Target, a cohesin domain-containing protein: MASGIKGSSKPSGGTPTYATTALVTATATTTLILAVCNQTAAADTIKVAVIPASVSTSSGAIADQYYIEFDFSLGANTSFERTGITLESGARLIVGSGAGSCSFVAYGLES

Starting nanobody, numbered sequentially: EVQLVESGGGVVQPGGSLRLSCVASRITVSTNPMAWYRQTPGNQRDWLATIYSDGELNYADSVKGRFTVSRDNAKNTVYLQMNSLRPEDTALYYCRDLKDSYWGQGTLVTVSS

This is the structural model for those sequences.
Amino acid sequence: MASGIKGSSKPSGGTPTYATTALVTATATTTLILAVCNQTAAADTIKVAVIPASVSTSSGAIADQYYIEFDFSLGANTSFERTGITLESGARLIVGSGAGSCSFVAYGLES
Amino acid sequence: EVQLVESGGGVVQPGGSLRLSCVASRITVSTNPMAWYRQTPGNQRDWLATIYSDGELNYADSVKGRFTVSRDNAKNTVYLQMNSLRPEDTALYYCRDLKDSYWGQGTLVTVSS
Repeated sequence: MASGIKGSSKPSGGTPTYATTALVTATATTTLILAVCNQTAAADTIKVAVIPASVSTSSGAIADQYYIEFDFSLGANTSFERTGITLESGARLIVGSGAGSCSFVAYGLES
Repeated sequence: EVQLVESGGGVVQPGGSLRLSCVASRITVSTNPMAWYRQTPGNQRDWLATIYSDGELNYADSVKGRFTVSRDNAKNTVYLQMNSLRPEDTALYYCRDLKDSYWGQGTLVTVSS
């Protein structure tokens, strides 16, 4: 069972789609902590979506039910953590920020 | 009852190739997302690749560039072409219907010199 960093990225900004490069694509059931850092002196917004294994990598808009954060306002030079994210094998964690100011790191344990 | 029957496993030398088949009944491979998994003893089944109904493909990093998933809708069959095989690819290989989570019985692949 592997533990550690499962993905890290600072996306360039904008709304993610199903085709957005996932922060994590789980090969085994994986429990994650997502850490987010706003690296600018202005607030930014974040989106976090958990995508089931059955959903394609199309360019379509991510359906509402898969978002666990939708334009959450993260203050200037602040950070936050989201725990308890469990991905089934084949599922994806897709993230984005409105202005591209946020770095995202997912770490955890495969079981 | 839905059945998924994998075949094509066997013993192969490192660097070799195999093509696995998964014949489906009572589901349609063109309309259901279909995936390949593998399992070594004592471990959970690891996802390898998915072919979606719209033809999109997704691969685990460990097999990207070496494995190719495809399907033949007329035969209601999904394939896994495995190239450049390594000893760590030794496992039971399963196909799975991701819509309703049906699994096949598995086909054994052994990569050894």

All structures and binding outcomes here are computed predictions, not measurements.

## Trial 1

What do D54->L, L57->I and N58->I do to the starting nanobody's CDR2? D54 grazes target S56 and S58, while L57 brushes target T57 and N58 rests against it.

Prediction: Binding is predicted to weaken, so the starting design remains the baseline. The variant has no reliable placement, leaving the cause open.

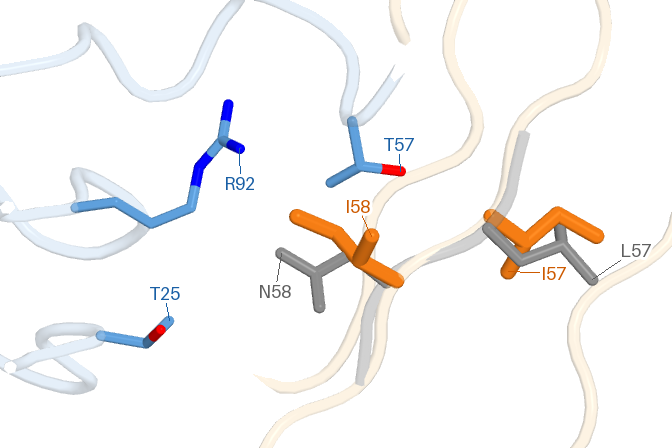
N58->I and L57->I near target T25, T57 and R92, with old side chains gray, new ones orange and target residues blue. Each close-up shows one of several predicted models, with close polar atoms joined by dashes; the text counts only contacts that most of the models share.

## Trial 2

How does D54->S fare with R96->W and L98->A in CDR3? D54 skims target S56 and S58, R96 skims target E88 and S89, and L98 lies against target A53 and S54.

Prediction: These edits are expected to reduce affinity. No clear complex emerges; alanine may be too short to cover leucine's patch.

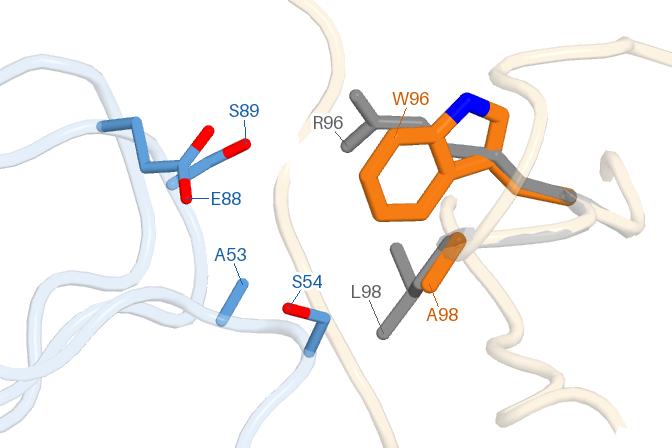
R96->W and L98->A near target A53, S54, E88 and S89.

## Trial 3

What follows from Y52->E, D54->Y and L57->M? In CDR2, Y52 covers target S54, V55 and S56 and hydrogen-bonds to V55's backbone. D54 and L57 only graze target S56 to S58.

Prediction: The variant is expected to be a weaker binder. Its position is uncertain, but replacing a flat ring with a charged side chain plausibly suits this uncharged loop poorly.

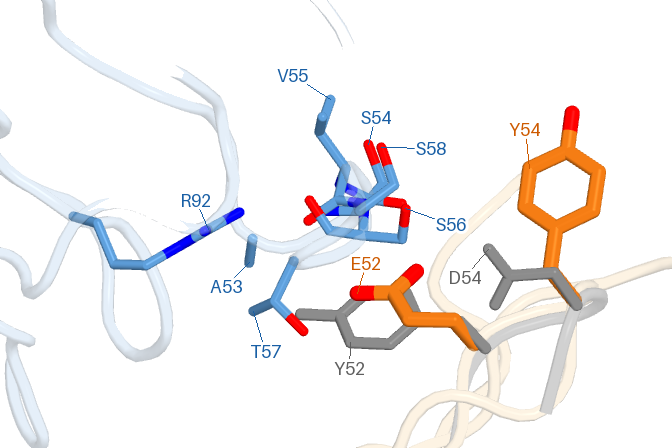
Y52->E and D54->Y beside target A53 through S58.

## Trial 4

What if Y52->F accompanies L98->F? Y52 lies along target S54 to S56, with its backbone hydrogen bond, and L98 meets target A53 and S54.

Prediction: The pair is predicted to impair binding. Without a dependable binding mode, neither phenylalanine can be judged separately.

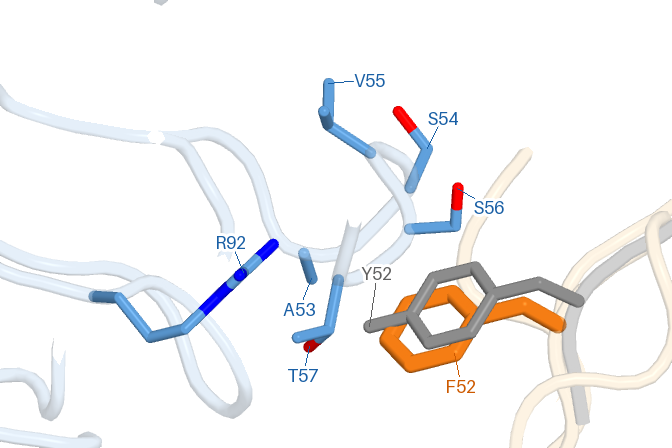
Y52->F beside target S54, V55 and S56.

## Trial 5

And Y52->H with L98->V? Together, Y52 and L98 cover the target loop from A53 to S56.

Prediction: This variant is predicted to bind more weakly, and the baseline stands. It is not placed reliably; both replacements are smaller and may cover less of the loop.

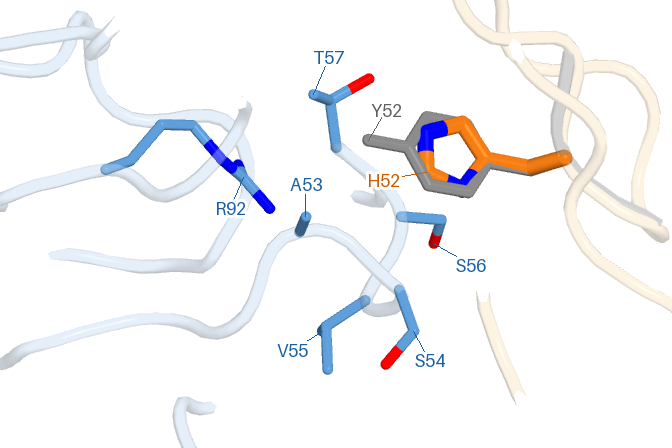
Y52->H beside target S54, V55 and S56.

## Trial 6

How does Y52->F behave alongside N58->L? Y52 contacts target S54 to S56 and hydrogen-bonds to V55's backbone, while N58 leans on target T57.

Prediction: The design is expected to be a much stronger binder and becomes the baseline. F52 keeps the ring contacts without the hydrogen bond. L58 touches target T57 and also R92, perhaps meeting the nonpolar stem of that arginine. Since F52 also appears in trial 4, its benefit, if any, seems to depend on its partners.

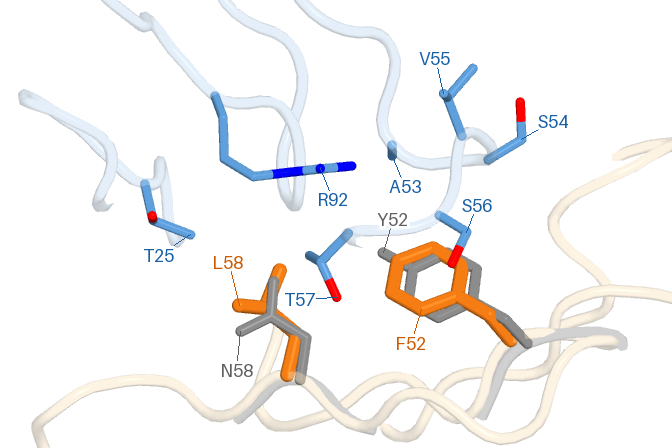
Y52->F and N58->L near target S54 through T57 and R92.

## Trial 7

What comes of S53->D, E56->A and L98->F? The binder's S53 has no lasting target contact, E56 rests on target S58, and L98 meets target A53 and S54.

Prediction: The edits are predicted to improve binding, and all join the baseline. D53 still has no consistent contact, A56 brushes target S56 and T57, and F98 takes over leucine's patch, possibly covering it more fully. In this baseline, D54 hydrogen-bonds to target S56 and S58, and L58 rests mainly on target R92. No single edit can claim the gain.

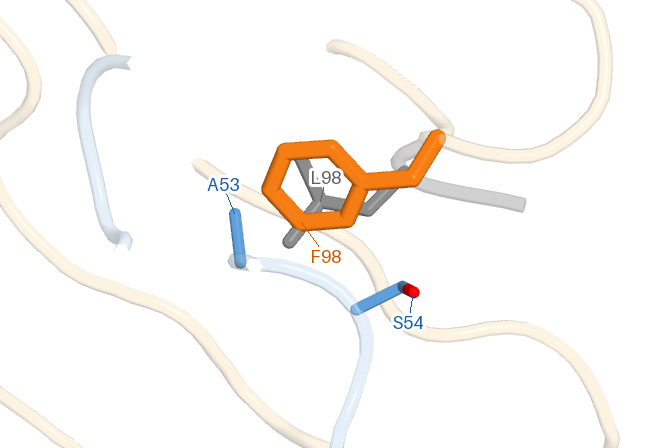
L98->F beside target A53 and S54.

## Trial 8

What about F52->M, A56->S and F98->W? F52 lines target S54 to S56, A56 grazes target S56 and T57, and F98 covers target A53 and S54.

Prediction: Affinity is expected to fall sharply. No convincing complex forms. Methionine lacks a flat face and tryptophan may be too bulky, though neither is tested alone.

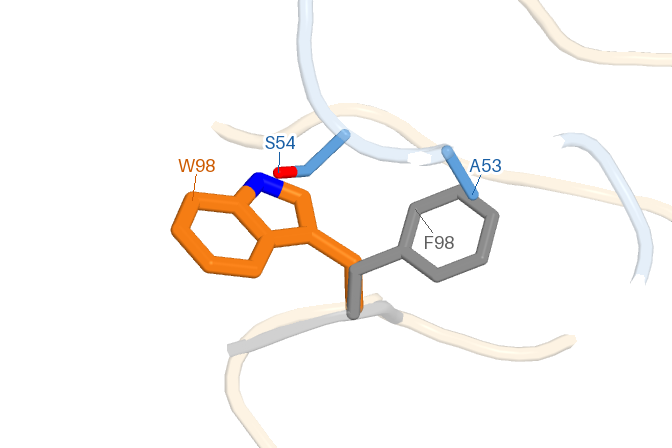
F98->W beside target A53 and S54.

## Trial 9

What happens when F52->Y, A56->E and L58->N restore starting residues? F52 and A56 touch the target loop from S54 to T57, and L58 leans on target R92.

Prediction: The reversions are predicted to be very harmful, leaving no trustworthy placement. D53 and F98, both retained, apparently cannot sustain the interface without these CDR2 partners.

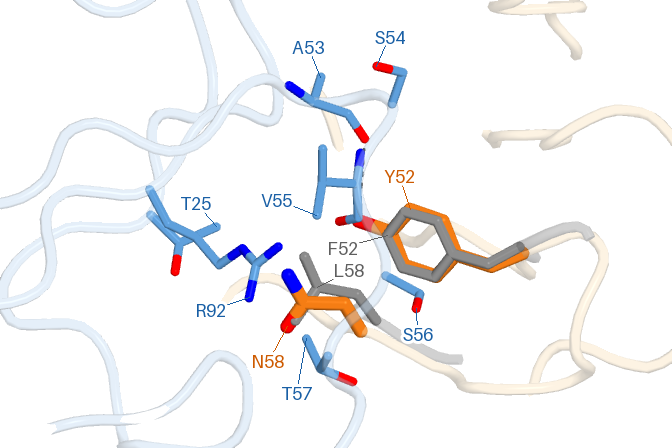
F52->Y and L58->N near target S54 through T57 and R92.

## Trial 10

How do D54->N and F98->Y compare with the baseline? D54 hydrogen-bonds to target S56 and S58, and F98 sits against target A53 and S54.

Prediction: Much weaker binding is predicted, with the arrangement unresolved. Neutral asparagine may accept the serines' hydrogen bonds less well than aspartate, or tyrosine's hydroxyl may fit poorly.

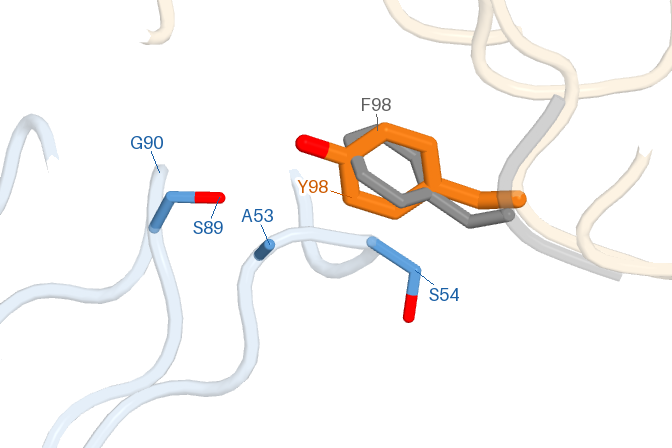
F98->Y near target A53, S54, S89 and G90.

## Trial 11

What do the reversions L58->N and F98->L bring? L58 contacts target R92, and F98 contacts target A53 and S54.

Prediction: They are expected to reduce affinity, so the baseline holds. N58 meets target T57 instead of R92, and L98 keeps the same partners. Framework Y37 and Q44 gain hydrogen bonds to the backbones of target S89 and T29, respectively. These apparently fail to offset the lost nonpolar surface.

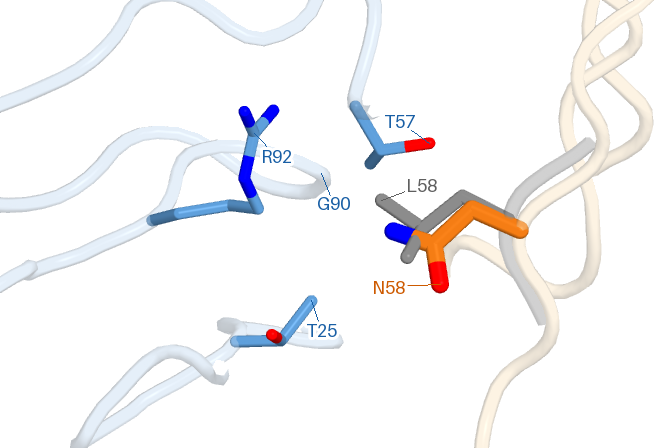
L58->N near target T25, T57, G90 and R92.

## Trial 12

What is the effect of D54->S, L58->T and F98->M? D54 bonds to target S56 and S58, L58 meets target R92, and F98 covers target A53 and S54.

Prediction: The set is predicted to impair binding severely. Contacts cannot be read reliably, but serine and threonine may be too short to reach the former partners.

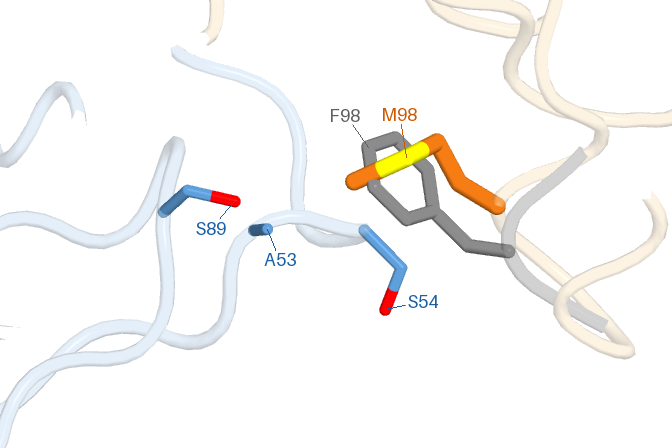
F98->M near target A53, S54 and S89.

## Trial 13

How does P33->S in CDR1 fare with D54->T? P33 rests on target S54, and D54 hydrogen-bonds to target S56 and S58.

Prediction: A far weaker binder is expected. It finds no settled position, perhaps because it loses proline's rigidity, aspartate's carboxylate, or both.

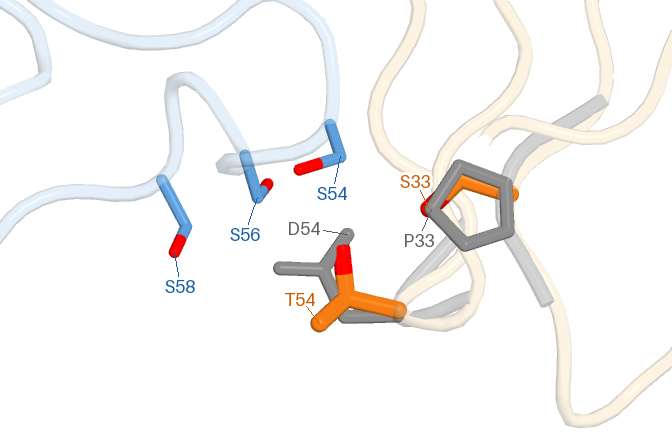
D54->T and P33->S near target S54, S56 and S58.

## Trial 14

What results from D54->N, A56->E and L58->R? D54 bonds to target S56 and S58, A56 skims target S56 and T57, and L58 lies against target R92.

Prediction: These edits are expected to reduce affinity greatly. The geometry is uncertain, though R58 could be repelled by target R92, and the carboxylate at binder position 54 is again missing.

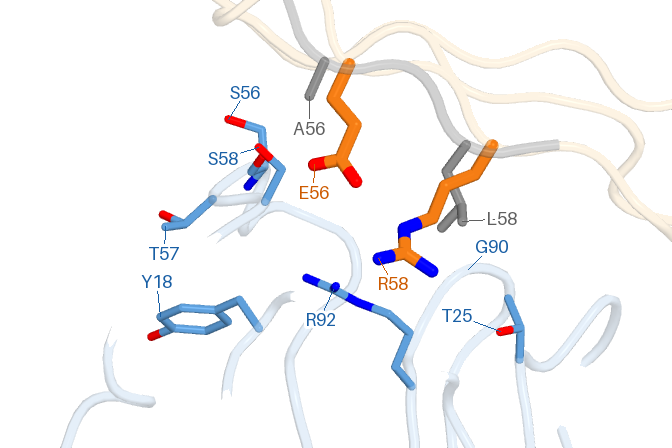
L58->R and A56->E near target S56, T57, S58 and R92.

## Trial 15

What about P33->Q, D54->N and A56->T? P33 touches target S54, D54 bonds to target S56 and S58, and A56 brushes target S56 and T57.

Prediction: The variant is predicted to bind far more weakly, with no credible placement. It shares N54 with trials 10 and 14, which casts suspicion on that edit without isolating it.

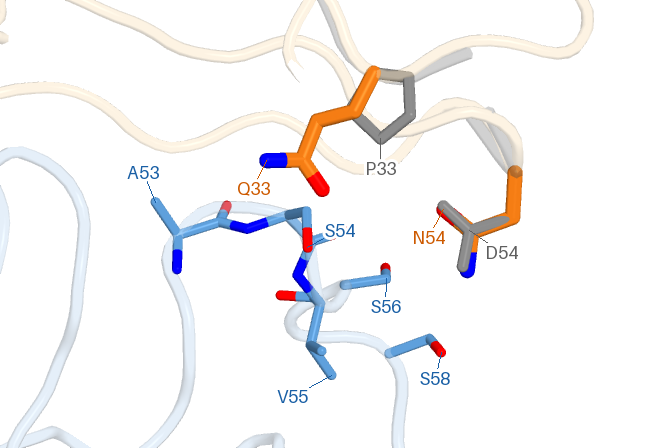
P33->Q and D54->N near target S54, S56 and S58.

## Trial 16

Where do P33->D, F52->L and L58->Y lead? P33 meets target S54, F52 lines target S54 to S56, and L58 contacts target R92.

Prediction: The combination is predicted to be very harmful. No definite complex appears; leucine may cover the loop less well than a ring, and tyrosine may crowd its site.

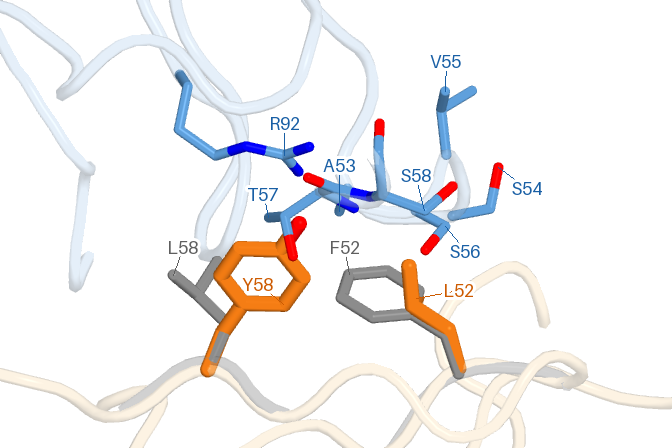
F52->L and L58->Y near target S54 through S58 and R92.

## Trial 17

What happens with P33->K and F52->W? Both original residues touch target S54, and F52 extends along target V55 and S56.

Prediction: Binding is expected to weaken greatly, and the baseline stays. Placement is again doubtful, but two larger side chains may crowd target S54.

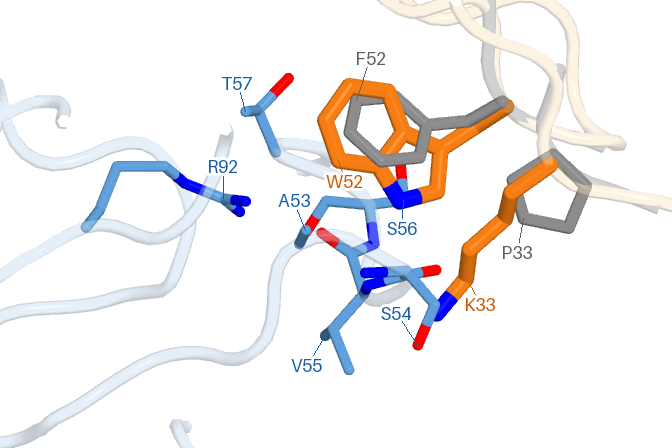
F52->W and P33->K near target S54, V55 and S56.

## What the target wants

The best design comes from trial 7 and carries Y52->F, S53->D, E56->A, N58->L and L98->F. It is predicted to bind much more tightly than the start.

Final sequence: EVQLVESGGGVVQPGGSLRLSCVASRITVSTNPMAWYRQTPGNQRDWLATIFDDGALLYADSVKGRFTVSRDNAKNTVYLQMNSLRPEDTALYYCRDFKDSYWGQGTLVTVSS

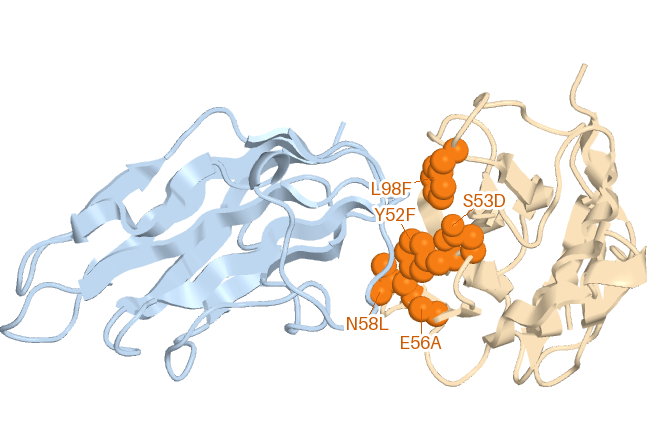
The final complex, with the target pale blue, the binder pale orange and side chains that differ from the start as orange spheres.

The predictions favor compact nonpolar surfaces against the target's A53 to S56 loop: P33 on target S54, F52 along target S54 to S56, and F98 on target A53 and S54. They also favor leucine at binder position 58 against target R92, and aspartate at binder position 54 for hydrogen bonds to target S56 and S58. The binder's D53 and A56 are carried along without a demonstrated role.

The unedited framework supplies the rest of the modelled interface. W47 lies against target T25, T27, S89 and G90 and pairs backbones with T27. Y37 hydrogen-bonds to target S89, and Q44 to the backbone of target S111.

The predictions disfavor variants that replace P33 or D54, put tryptophan or a nonaromatic residue at binder position 52, or swap L58 or F98 for something polar or bulkier. Because edits always come in groups, these preferences describe a combination: F52 and F98 together accompany a predicted loss in trial 4, yet both belong to the best design.